# Fitting a minibinder to a bacterial carboxyl transferase subunit

A phenylalanine on one of the target's helices marks this binding site, with aliphatic side chains and a scatter of acidic residues nearby. The target is the beta subunit of a bacterial acetyl-CoA carboxylase carboxyl transferase, possibly a single domain of it. A 73-residue minibinder meets it with helices 2 and 3.

Target sequence: MSDQAPILAASAVVRDEQERILLVQRANPPDKGCWTLPGGRVDPGETLEQAAIREVFEETGLVIRIVRELGQLDVPDGKGGIYEIHDFLAEKIDGKAVAGDDAAAIGWFRNDELSKLPLTPDLLQYLNRYGVYS

Starting binder: LSVPENWSPEDRAIGEQVLDLMTRIRRLGRSGAASEKVREKAEAHERFAVPAMKDPTLARILHRSARRFLAAQ

Folding the sequences together gives this model.
């Protein structure tokens, strides 16, 4: 039984007008070289939606709007704690994607391209659960 | 680019701080010492200011990001 409060995080499934999904390639362990959703920890004083918008901007340079929450999952943080990750559906409203400091690359991928990418563990599972991968 | 007059006093204060931060970021990005990555990030923040002056929530997000970016330089 853990006594630690979970660490709140937010990420986004960002779609463009062609229904592609924005992914970022991890630059560092764990899962270096794997693609995942942009996102990160919620800062003090932020809502979950604000954190998602900020993290996408910091990692990719894009400004997004939140469409709706897709769901949440708990992920071990590797140190005895838990990330409580809230995932949002979002749309690009401005900007060109440019990889930030924490990412090796960024890319827009169609759903039929996702199975060919080295993805972080379980990404397709929870995208499927959210109804955004089929 | 200006802060909308119909925003609350608290929101207008954030908007004005954002505009001040954008002036500093523009200067940083145009400096001869700025790397390509720094210039790209500076330009991204300047672009964010347009939708940010239409939405106080975006303005607060840009405010936080801009302060973090400048502090890292």
């Amino acid at each position: 039984m853990s006594d630690q409060a979970p660490i709140l995080a937010a990420s986004a499934v960002v779609r463009d007008e062609q229904e592609r999904i924005l992914l970022v390639q991890r630059a560092n362990p764990p899962d270096k070289g794997c693609w995942t959703l942009p996102g990160g920890r919620v800062d003090p004083g932020e809502t979950l939606e604000q954190a998602a918008i900020r993290e996408v901007f910091e990692e990719t340079g894009l400004v997004i709007r939140i469409v709706r929450e897709l769901g949440q999952l708990d992920v071990p943080d590797g140190k005895g704690g838990i990330y409580e990750i809230h995932d949002f559906l979002a749309e690009k409203i401005d900007g060109k994607a440019v990889a930030g400091d924490d990412a090796a690359a960024i890319g827009w991928f169609r759903n039929d391209e996702l199975s060919k990418l080295p993805l972080t563990p379980d990404l397709l599972q929870y995208l499927n659960r959210y109804g955004v991968y089929s | 680019l200006s802060v909308p007059e119909n925003w609350s006093p608290e929101d207008r204060a954030i908007g004005e701080q954002v505009l001040d931060l954008m002036t500093r970021i523009r200067r940083l990005g145009r400096s001869g010492a700025a790397s390509e990555k720094v210039r790209e990030k500076a330009e991204a923040h300047e672009r964010f200011a347009v939708p940010a002056m239409k939405d106080p929530t975006l303005a607060r997000i840009l405010h936080r990001s801009a302060r973090r970016f400048l502090a890292a330089q």

Every structure and outcome here is a model's prediction, untested by experiment. Each design carries one new binder mutation and is compared with the reference, the best design up to that point.

## The target's helix and strands

What happens when isoleucine 61, in binder helix 3, is changed to tyrosine?

Prediction: The design is far less likely to bind, by the model, and the reference stays. Ile61 rests against the target's Gln50, Ile53 and Arg54. With tyrosine, the complex has no reliable arrangement, perhaps because the ring is too bulky to fit there.

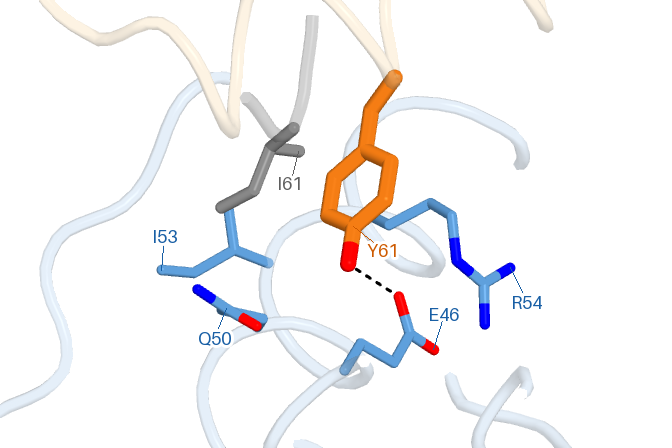
Isoleucine 61 to tyrosine near target Gln50, Ile53 and Arg54, with the old side chain gray, the new one orange and target residues blue. The close-ups each come from a single predicted structure, whose polar contacts are dashed; some don't hold up in repeat predictions, and the text doesn't count them.

How does proline 51 to tyrosine, in helix 2, compare?

Prediction: It comes out ahead and becomes the reference. Proline only grazes the target's Val63 and Asp94. Tyrosine lies against both, reaches Ile93 and forms a hydrogen bond with Asp94. A greasy ring with a polar tip seems well matched to this mixed strand surface.

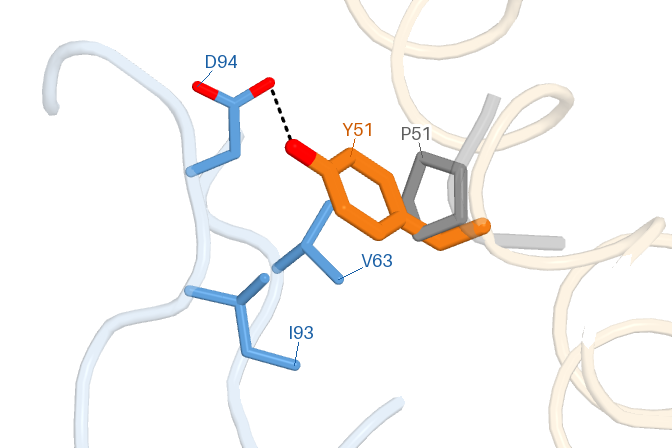
Proline 51 to tyrosine beside target Val63, Ile93 and Asp94.

One turn away, what does arginine 47 to isoleucine do?

Prediction: The modelled interaction gets stronger, and Ile47 joins Tyr51 in the reference. Arginine merely brushes the target's Gly61, Asp94 and Gly95, forming no salt bridge despite its charge. Isoleucine settles against Asp94, suggesting that a compact, close-fitting side chain is worth more here than an unpaired charge.

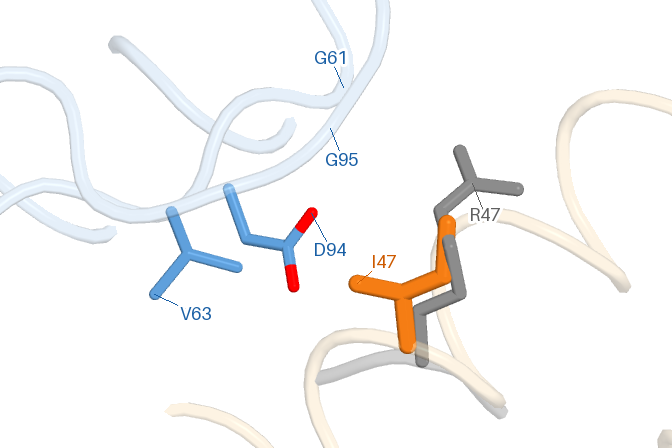
Arginine 47 to isoleucine with target Gly61, Val63, Asp94 and Gly95.

## The phenylalanine and its surroundings

What follows from alanine 44 to tyrosine, in helix 2?

Prediction: The design is inferior by the score, so alanine stays. Both side chains touch the target's Phe57 and Gly61, and tyrosine adds a hydrogen bond to the backbone of Glu58. These contacts do not explain the decline, though a large ring may crowd a spot that a methyl group already fills.

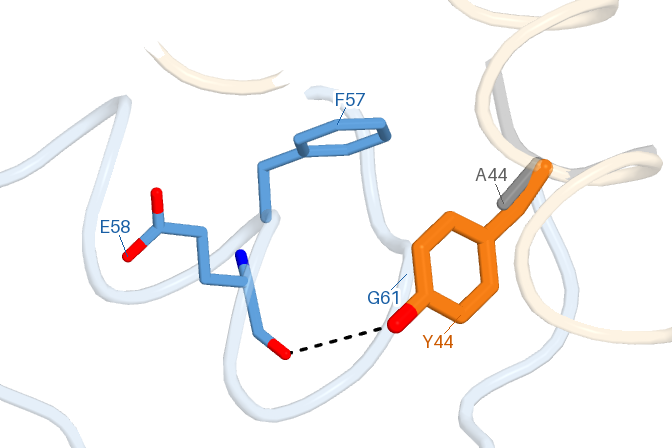
Alanine 44 to tyrosine near target Phe57, Glu58 and Gly61.

How does the binder fare with phenylalanine 48 to histidine, also in helix 2?

Prediction: It is predicted to bind much more weakly, and the mutation is dropped. Histidine keeps the contacts with the target's Phe57 and Val63, and binder Leu62 now reaches Phe57 too. The likely cost is placing a polar ring against hydrophobic partners.

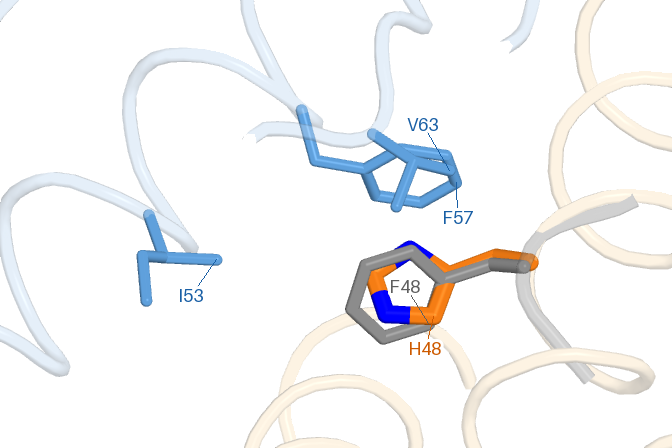
Phenylalanine 48 to histidine with target Ile53, Phe57 and Val63.

What is the effect of glutamate 40 to alanine, earlier in that helix?

Prediction: The design falls far behind, so glutamate remains. Glu40 leans on Val98 in a target loop, and with alanine the model cannot place the binder with confidence. That small contact hardly explains so large an effect; the glutamate may also help organize the binder itself.

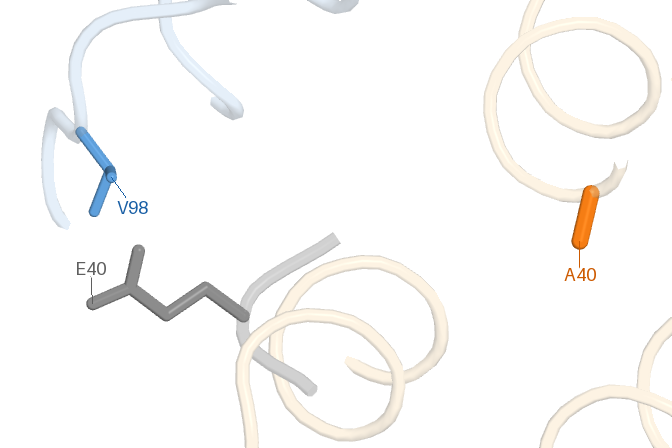
Glutamate 40 to alanine near target Val98, with the variant overlaid on the reference pose.

Over in helix 3, what comes of arginine 64 to histidine?

Prediction: The two are about level by the score, and the reference keeps arginine. Arg64 forms salt bridges with the target's Asp43 and Glu46 and a hydrogen bond to the Pro44 backbone, but sits close to the positive Arg54. Histidine hydrogen-bonds to Asp43 and touches Arg54. Relief from repulsion may offset the lost salt bridges.

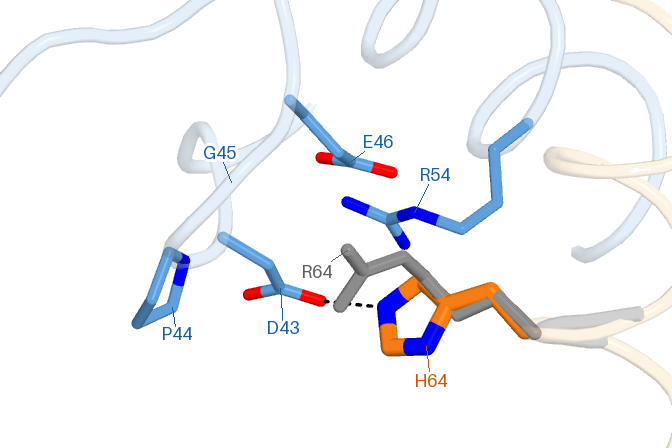
Arginine 64 to histidine among target Asp43, Pro44, Glu46 and Arg54.

What does phenylalanine 48 to leucine do?

Prediction: Binding is predicted to be essentially unchanged, and Phe48 is retained. Leucine meets the same target residues, Phe57 and Val63. In this reference, a sizeable aliphatic group can apparently stand in for the ring.

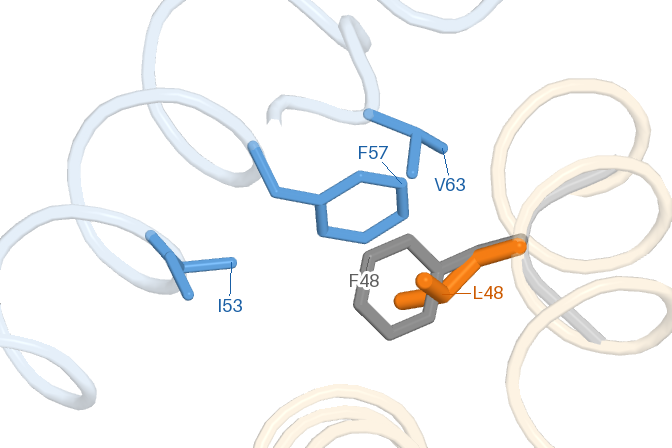
Phenylalanine 48 to leucine with target Ile53, Phe57 and Val63.

And phenylalanine 48 to asparagine?

Prediction: Binding becomes far less likely, by the model, and the reference stands. No dependable pose emerges. Asparagine resembles leucine in shape but ends in a polar amide, which probably makes it a poor partner for the target's Phe57 and Val63.

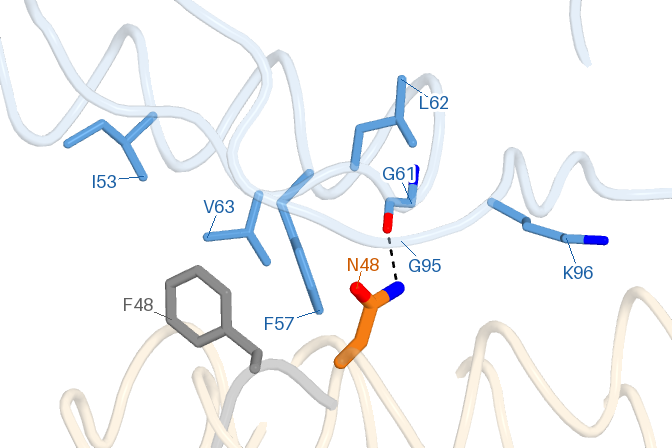
Phenylalanine 48 to asparagine near target Ile53, Phe57, Gly61 and Val63.

How does tyrosine 51 to alanine turn out?

Prediction: The modelled interaction gets weaker, so tyrosine stays. Alanine scarcely reaches the target's Val63 and gives up Ile93 and Asp94, including the hydrogen bond. Binder Thr57 also loses touch with target Gln50. Like the original proline, alanine seems too short to make use of the strands.

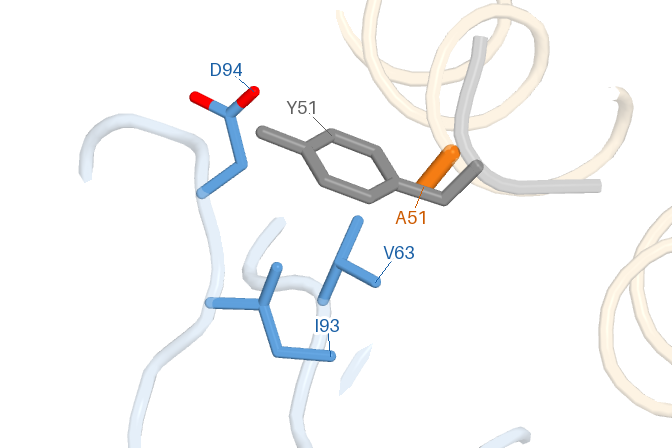
Tyrosine 51 to alanine beside target Val63, Ile93 and Asp94.

## Along binder helix 3

What happens with isoleucine 61 to leucine?

Prediction: This design is predicted to bind more tightly and becomes the reference, carrying Ile47, Tyr51 and Leu61. Leucine keeps the target's Gln50 and Ile53 while exchanging Arg54 for Glu46. The two side chains are the same size, so the gain probably reflects leucine's branching or its greater preference for helices.

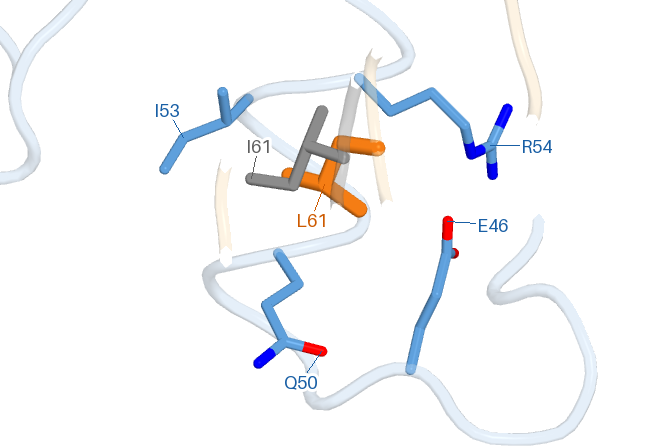
Isoleucine 61 to leucine with target Glu46, Gln50, Ile53 and Arg54.

A turn further on, what does serine 65 to tyrosine bring?

Prediction: The design is greatly inferior by the score and is set aside. Serine fits against the target's Phe57 and Glu58. Tyrosine keeps Phe57 and contacts Arg54, hydrogen-bonding to its backbone. However, binder Leu58, Leu61 and Arg64 lose their packing against target Ile53, Glu46 and Asp43, respectively, as though the ring wedges the helices apart.

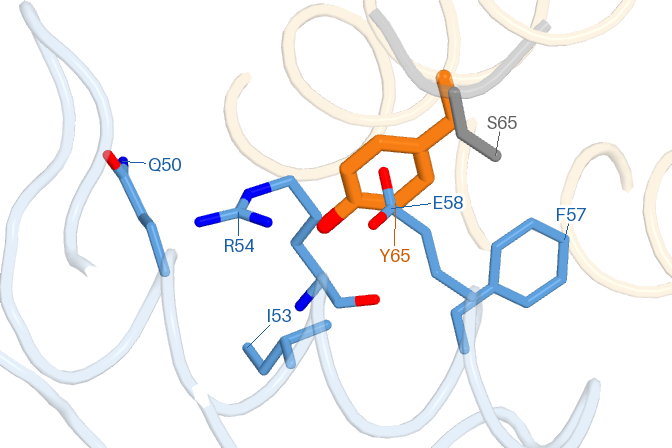
Serine 65 to tyrosine near target Arg54, Phe57 and Glu58.

What is the outcome of arginine 68 to isoleucine?

Prediction: It comes out behind, and arginine is kept. Arg68 forms salt bridges with the target's Asp43 and Glu58, despite the nearby Arg54, whereas isoleucine finds no lasting partner. Binder Ile47 picks up target Gly95, but Leu61 slips off Glu46, and Arg64 loses its Asp43 packing and Pro44 hydrogen bond. The salt bridges appear to steady this helix.

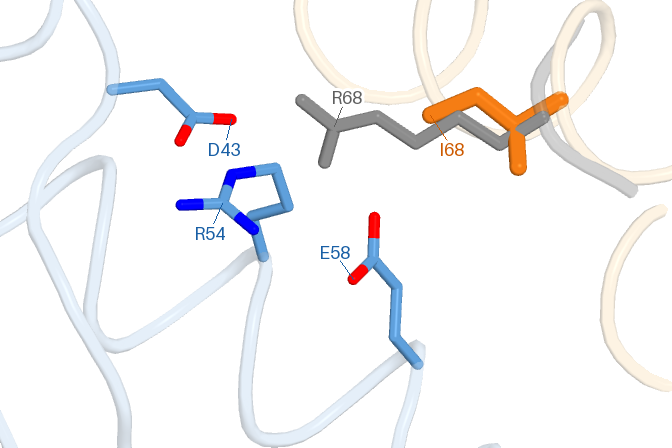
Arginine 68 to isoleucine with target Asp43, Arg54 and Glu58.

## Along binder helix 2

How does histidine 45 to phenylalanine compare?

Prediction: It is about as likely to bind, by the model, so histidine stays. Either ring lies against the target's Phe57. Binder Lys41 trades its salt bridge with Asp101 for a hydrogen bond to the Glu58 backbone, while binder Ile47 and Phe48 gain Gly95 and Ile53, respectively. These shifts seem to balance out.

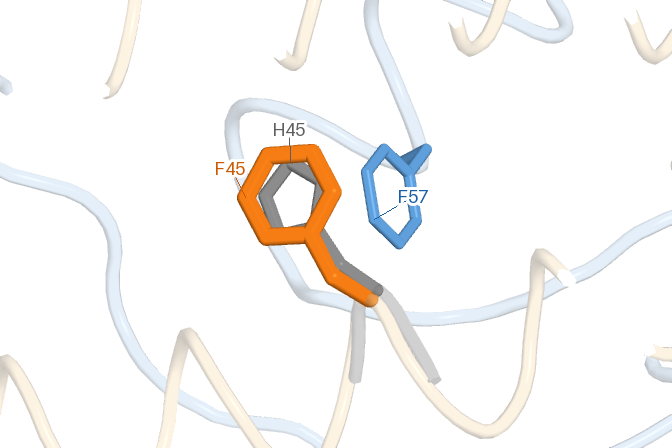
Histidine 45 to phenylalanine beside target Phe57.

What does tyrosine 51 to phenylalanine do?

Prediction: The modelled interaction gets much weaker, and tyrosine is retained. The ring still covers the target's Val63, Ile93 and Asp94, but the hydrogen bond to Asp94 disappears, as does binder Leu58's contact with target Ile53. Since only the hydroxyl is removed, it probably anchors the ring and spares Asp94 from being covered without a polar partner.

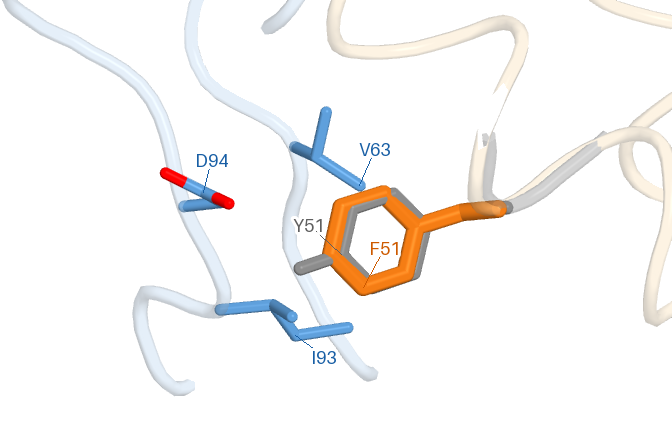
Tyrosine 51 to phenylalanine beside target Val63, Ile93 and Asp94.

With Leu61 in the reference, how does phenylalanine 48 to leucine fare?

Prediction: It lands far behind, leaving the reference unchanged. Leu48 still touches the target's Phe57 and Val63, but binder Leu58 leaves Ile53, and Leu61 moves from Glu46 and Gln50 to Arg54. The same mutation is neutral alongside Ile61, so positions 48 and 61 appear to be coupled.

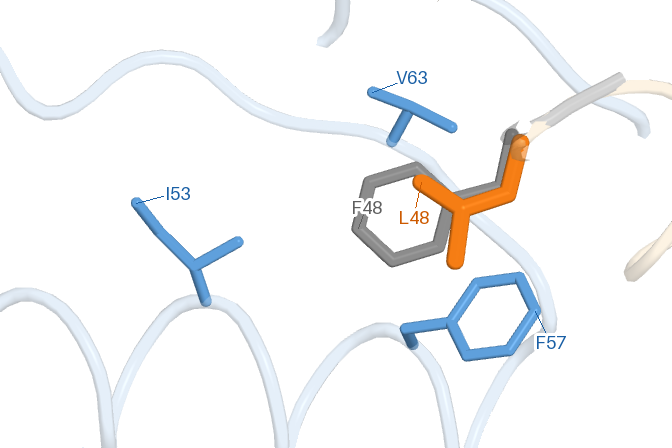
Phenylalanine 48 to leucine in the Leu61 binder, with target Ile53, Phe57 and Val63.

What about phenylalanine 48 to valine?

Prediction: The design is much less likely to bind, by the model, and is not kept. The binder finds no convincing placement. Valine is hydrophobic, but probably too short to fill the space by the target's Phe57 and Val63, and its branching is less comfortable in a helix.

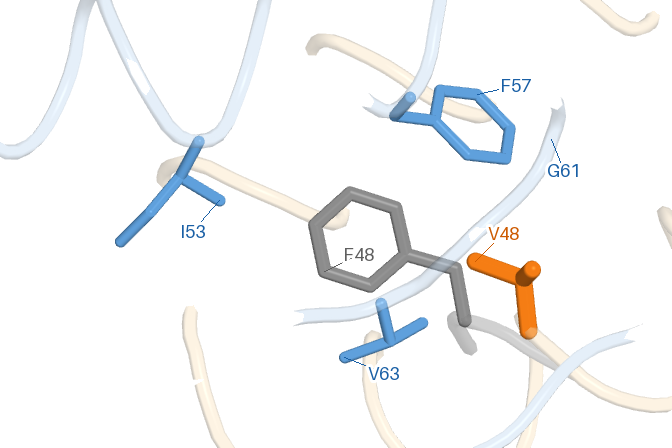
Phenylalanine 48 to valine near target Ile53, Phe57, Gly61 and Val63.

What results from phenylalanine 48 to methionine?

Prediction: Binding is predicted to be weaker, so Phe48 remains. Methionine preserves the contacts with the target's Phe57 and Val63. Binder Leu58 again loses Ile53, Leu61 shifts from Glu46 and Gln50 to Arg54 and Phe57, and binder Leu62 also meets Phe57. A long, flexible side chain may replace the ring's bulk only in part.

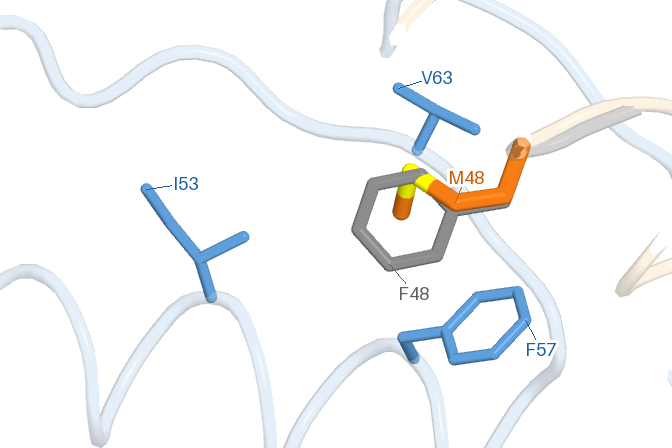
Phenylalanine 48 to methionine with target Ile53, Phe57 and Val63.

## The whole interface

The best design combines arginine 47 to isoleucine, proline 51 to tyrosine and isoleucine 61 to leucine. It comes out far ahead of the starting binder in the prediction, and its interface is modelled with confidence.

Final binder: LSVPENWSPEDRAIGEQVLDLMTRIRRLGRSGAASEKVREKAEAHEIFAVYAMKDPTLARLLHRSARRFLAAQ

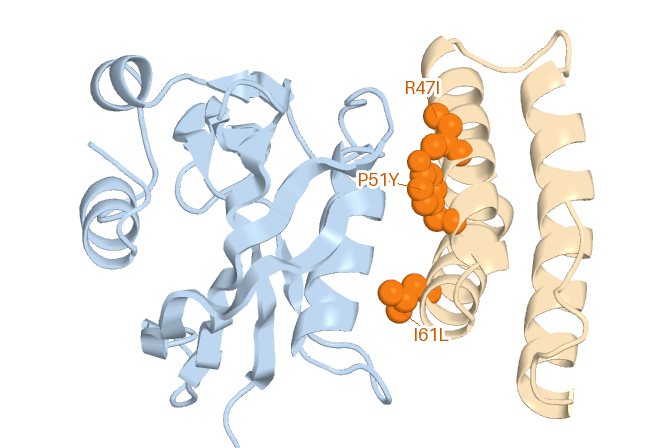
The final complex, with the target pale blue, the binder pale orange and the mutated side chains as orange spheres.

The predictions favor a large hydrophobic side chain at binder position 48, against the target's Phe57 and Val63. Phenylalanine is the dependable choice, with leucine matching it only alongside Ile61. Around target Phe57, positions 44 and 65 do better small, while position 45 accepts histidine or phenylalanine.

On the strands, the model prefers tyrosine at 51, with its hydroxyl bonded to target Asp94, and isoleucine at 47. Leucine at 61 suits the surface around target Gln50 and Ile53. At the edges, Arg68 is favored for its salt bridges to target Asp43 and Glu58, and Glu40 is worth keeping beside target Val98. Position 64 tolerates arginine or histidine.

The changes to avoid, by these predictions, are polar or short side chains at 48, tyrosine at 44, 61 or 65, alanine at 40, and loss of the hydroxyl at 51 or the charge at 68.